Mutating a minibinder against human papillomavirus E6

The target is protein E6 from human papillomavirus: MEPHFPTDLDSYCNYFKISFFDLVLKCIFCKFPLSIIDLASFHNKKLSVIWRDNTPFACCSKCLRLTALYERQNYFVCTAKSYSLTSLTGKELSDIHIRCLHCYAFLDYVEKLRHLYNDVDFALIRGGWRGTCRNCVQP

The starting binder: NRRSLREIQREFARIFRERYREELREMARSGGSSRREIREYLREFRRDFREFLRDFPRDLRDFLDNNF

All structures and binding outcomes here are computed predictions, not laboratory measurements.

1. What happens when the binder takes E to V at position 11 and D to S at position 59? Result: Computed binding goes down, so the starting design remains the current lead. V11 still meets target L66. S59 trades salt bridges with target K31 and R52 for a hydrogen bond to R52, a plausible cost, though neither mutation is tested alone.

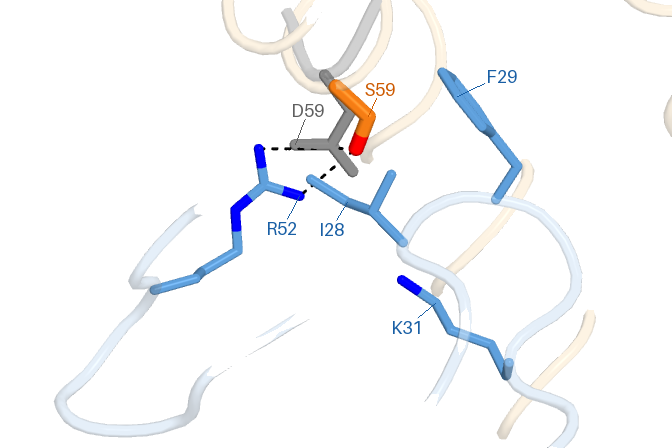
D to S at position 59, with the old side chain gray, the new one orange, and target I28, F29, K31 and R52 blue. In every panel, a dashed line is a polar contact in that particular model; only those that persist from model to model count as bonds in the text.

2. What does E to M at position 23 do? Result: It is predicted to be harmless, but brings no gain and is not kept. In the binder's first helix, methionine rests against target F32, which glutamate only grazes. That added hydrophobic contact apparently matters little.

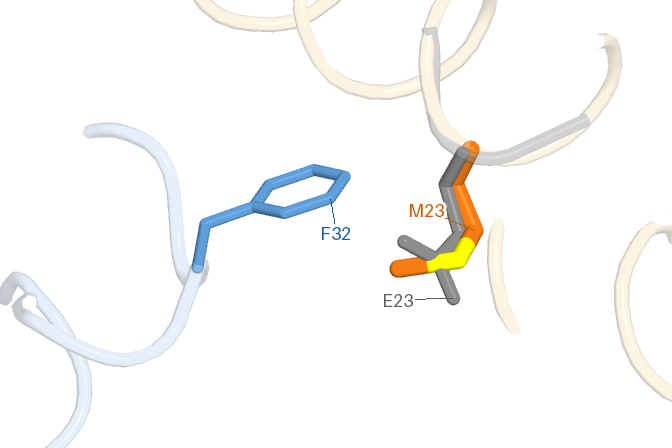
E to M at position 23, beside target F32.

3. How does F to W at both positions 16 and 63 fare? Result: This variant is expected to be a weaker binder. W16 keeps target C30 and K31, while W63 adds target F42, L47 and I50 to its contacts. Binder L64 loses target T67, so the larger rings may crowd the interface.

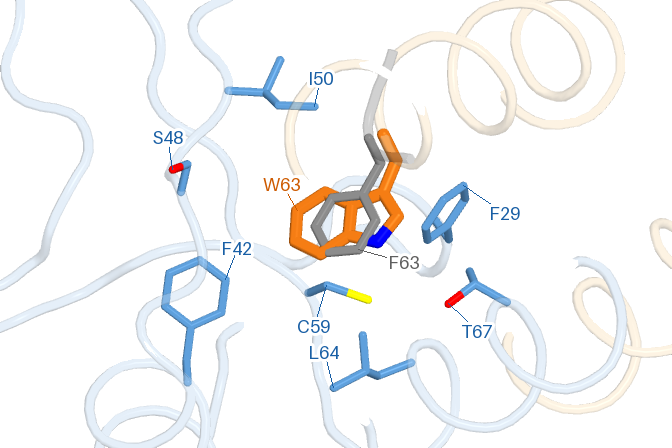
F to W at position 63, among target F29, F42, I50, C59, L64 and T67.

4. What about F to Y at position 52 with L to F at position 60? Result: These second-helix mutations are predicted to destabilize the complex. Position 52 stays marginal, and F60 meets target F29, T67 and Y70 as leucine does. Binder I15 loses target L66, but the contacts offer no clear explanation.

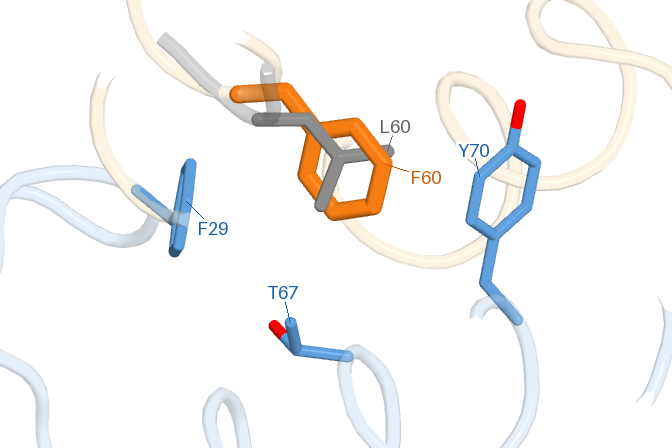
L to F at position 60, with target F29, T67 and Y70.

5. What follows from L to E at position 60 and F to W at position 68? Result: Computed binding drops sharply. E60 forms a salt bridge with target R126, but loses target F29 and sits near the negative target E71. The terminal W68 leaves target L47, R99 and Y104 for G127 and G128. Charge in a hydrophobic patch and a displaced tail could both contribute.

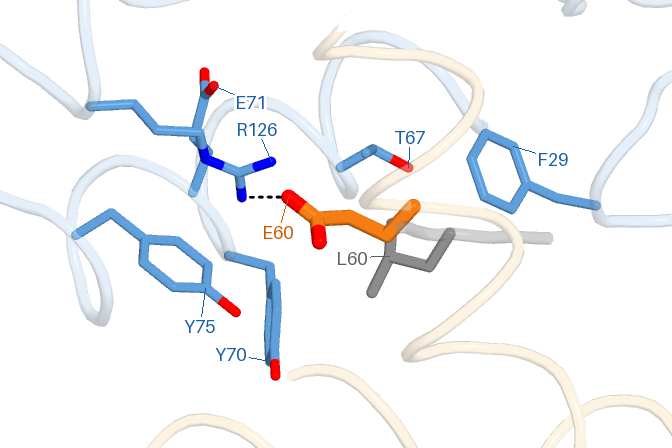
L to E at position 60, with target F29, T67, Y70, E71 and R126.

6. How do F to H at position 12 and R to K at position 19 affect the design? Result: Together they are expected to reduce affinity. K19 keeps target C30 and F32. H12 gains a hydrogen bond to the backbone of target C63 but loses target T67; its smaller, polar ring may suit this largely nonpolar surface less well.

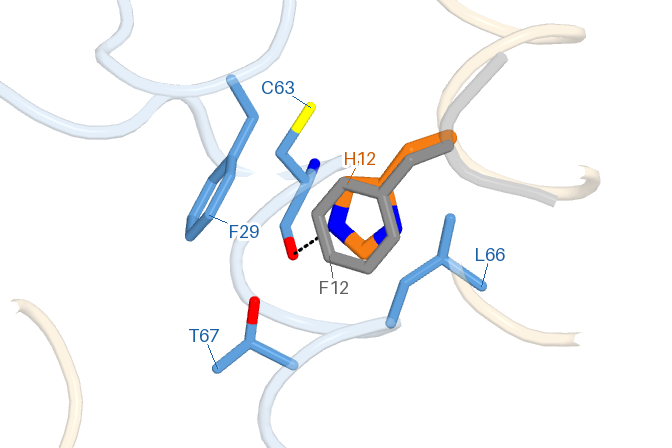
F to H at position 12, with target F29, C63, L66 and T67.

7. What does F to Y at position 16 do alone? Result: The mutation is predicted to be harmful. Tyrosine still lies against target C30 and K31, but binder Y20 loses target F32. The added hydroxyl may be hard to accommodate here.

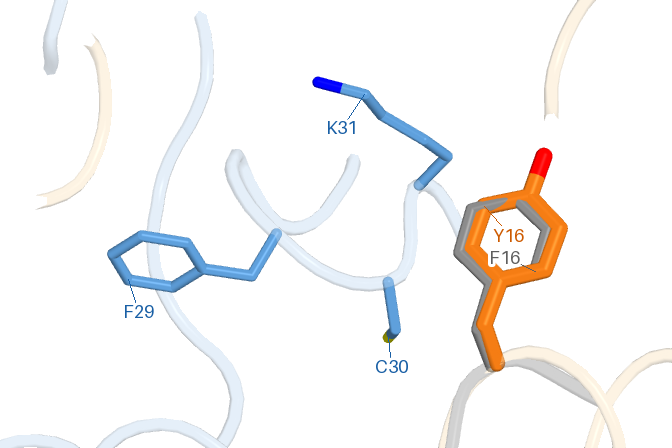
F to Y at position 16, near target F29, C30 and K31.

8. What comes of R to K at position 3 with F to L at position 52? Result: Computed binding falls. In the binder's opening loop, K3 retains a backbone hydrogen bond to target N74 but loses arginine's packing and hydrogen bond with target Q73. That loss may outweigh the closer contact of L52 with target F29.

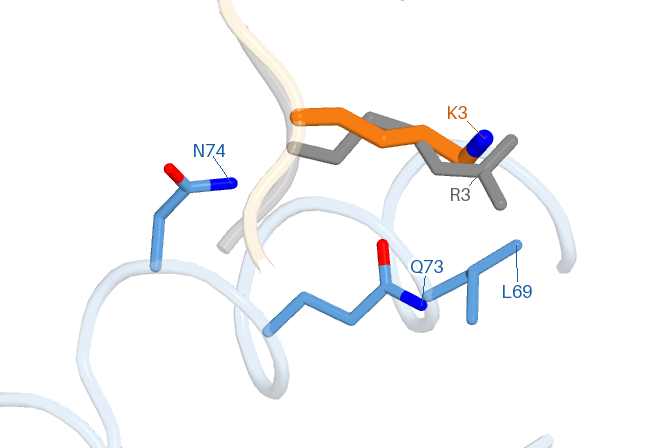
R to K at position 3, with target L69, Q73 and N74.

9. How does N to Y at position 67 turn out? Result: A weaker binder is expected. At the end of the second helix, asparagine touches target L47 and S48 and hydrogen-bonds to the S48 backbone. Tyrosine exchanges S48 for target Y104, and binder F68 loses L47, suggesting that the ring disturbs the tail.

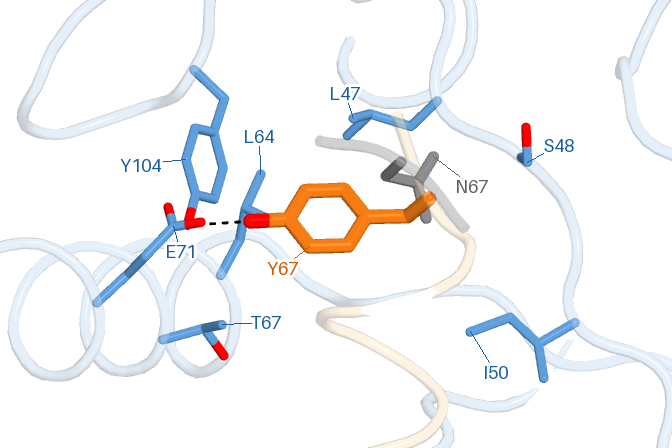
N to Y at position 67, with target L47, S48 and Y104.

10. And N to W at position 67? Result: It is predicted to destabilize the complex greatly. W67 reaches target L47, E71 and R126, and its backbone hydrogen-bonds to that of target S48, but binder F68 loses target Y104. Both aromatic replacements cost their neighbor a contact, so this spot probably suits a small side chain.

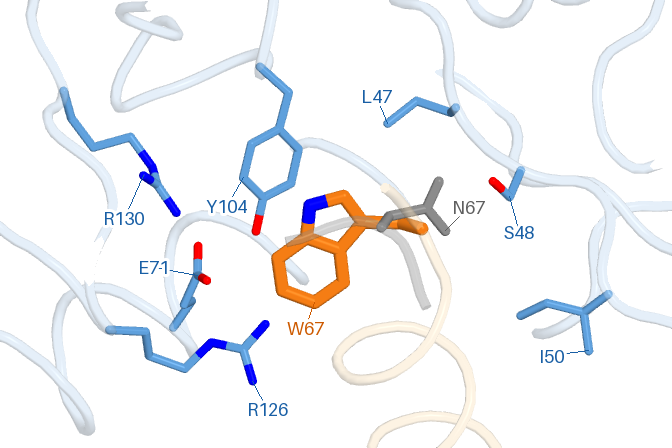
N to W at position 67, with target L47, S48, E71, Y104 and R126.

11. What is the effect of Y to F at position 20 plus F to D at position 52? Result: Computed binding goes down. D52 gains a salt bridge with target K31, while F20 only brushes target F32, where tyrosine sits more closely. The new charge pair may not repay the lost packing.

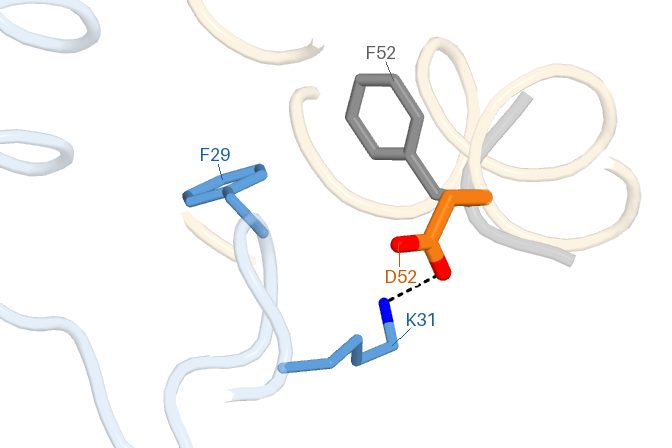
F to D at position 52, beside target F29 and K31.

12. What happens with F to S at position 12? Result: It is expected to reduce affinity by a large margin. Phenylalanine nestles among target F29, C63, L66 and T67, whereas serine scarcely reaches L66. Binder R3 also loses target Q73 and N74, which binder S4 picks up. The ring likely anchors the first helix.

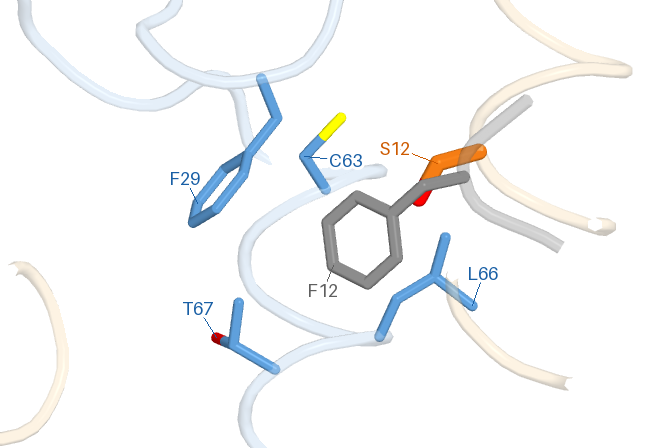
F to S at position 12, with target F29, C63, L66 and T67.

13. How does F to M at position 16 fare? Result: Computed binding goes up, and this variant becomes the current lead. Methionine keeps target C30 and K31, and binder D48 now touches K31 too. Since tyrosine fares worse here, as does tryptophan in a pair, a slim, flexible chain may fit better than a ring.

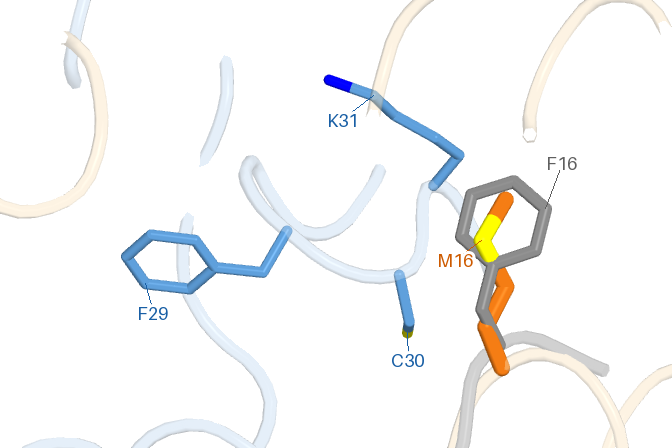
F to M at position 16, near target F29, C30 and K31.

14. What do R to I at position 3 and R to K at position 19 do to the current lead? Result: The pair is predicted to be helpful and is carried forward with M16. I3 gives up the hydrogen bond to target Q73 but still touches it, keeps the backbone bond to target N74, and adds target Y70. K19 retains target C30 and F32 without arginine's close approach to the positive target K62. Binder M16 loses target K31, and binder Y20 loses F32. Hydrophobic packing or reduced repulsion could explain the gain, but neither is isolated, and K19 also appears in the unfavorable variant 6.

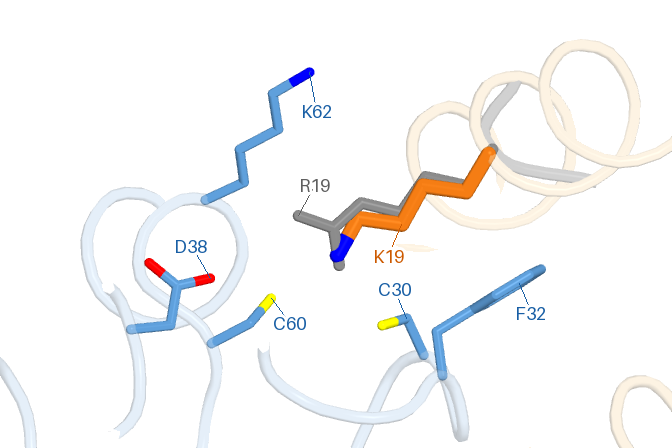
R to K at position 19, with target C30, F32 and K62.

15. What about F to H at position 45 with D to N at position 59? Result: Computed binding is essentially unchanged, and the current lead stays. Position 45 has no lasting target contact either way. N59 replaces salt bridges to target K31 and R52 with hydrogen bonds to R52 and the backbone of target I28, perhaps an even trade.

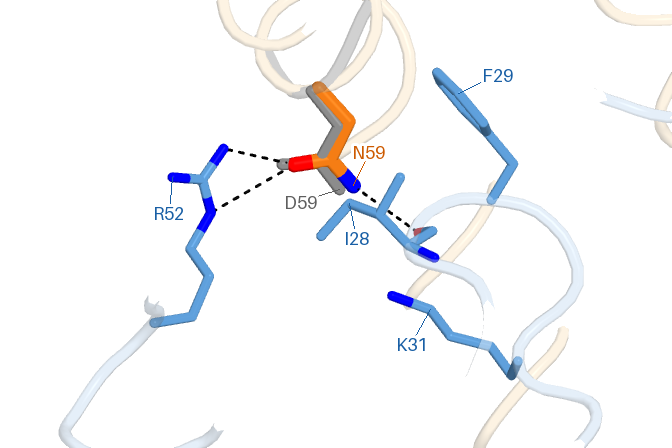
D to N at position 59, with target I28, F29, K31 and R52.

16. How does F to L at position 68 turn out? Result: It is predicted to be harmless, though no improvement, and is not adopted. Leucine gives up packing against target L47, R99 and Y104, instead touching target R126 and bonding to R99 through its own backbone. The tail seems to have more than one workable arrangement.

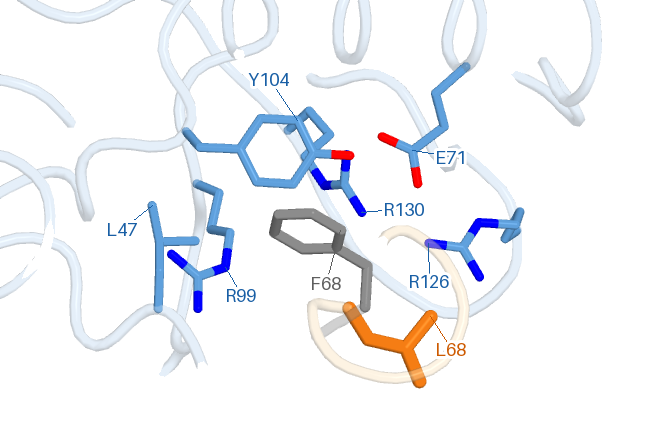
F to L at position 68, with target L47, R99, Y104 and R126.

17. What follows from R to P at position 2 with D to N at position 59? Result: Expected affinity holds about level, and neither mutation is kept. Proline, like arginine, only skims target Q73 and N74. N59 again hydrogen-bonds to target I28 and R52, suggesting that a charge here is dispensable.

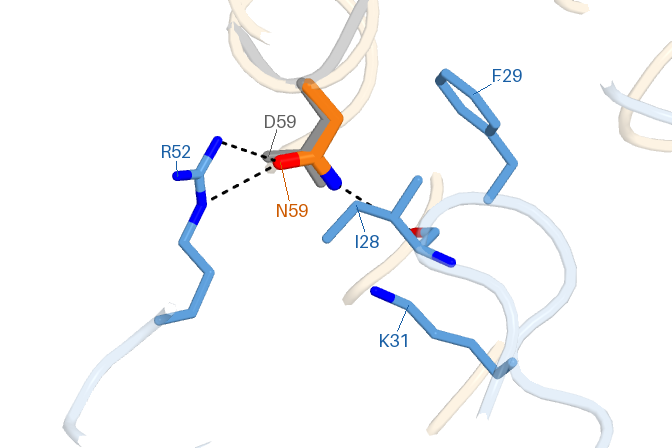
D to N at position 59, near target I28, F29, K31 and R52.

The best design overall is variant 14, carrying I3, M16 and K19: NRISLREIQREFARIMREKYREELREMARSGGSSRREIREYLREFRRDFREFLRDFPRDLRDFLDNNF

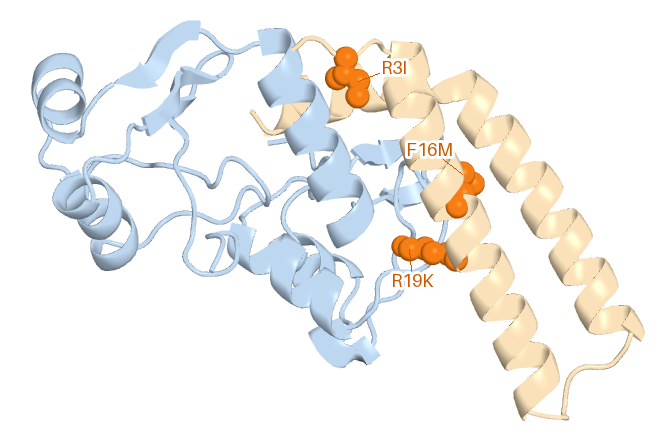
The final complex, with the target pale blue, the binder pale orange, and side chains that differ from the start as orange spheres.

What does this target want from a binder? The predictions favor a hydrophobic core, with binder F12, L60 and F63 around target F29 and the helical stretch from C63 to Y70. The evidence is clearest for phenylalanine at position 12. They also favor flexible methionine at 16 beside target C30, and isoleucine at 3 together with lysine at 19. Among polar contacts, they prefer asparagine at 67, bonded to the backbone of target S48, and accept aspartate or asparagine at 59, facing target R52. Position 68 tolerates phenylalanine or leucine.

The predictions argue against serine at binder position 12, tyrosine at 16 and large rings at 67. Paired mutations also cast doubt on charge or extra bulk at 60 and on tryptophan at 63. In these models, an added contact or salt bridge does not by itself make a better design.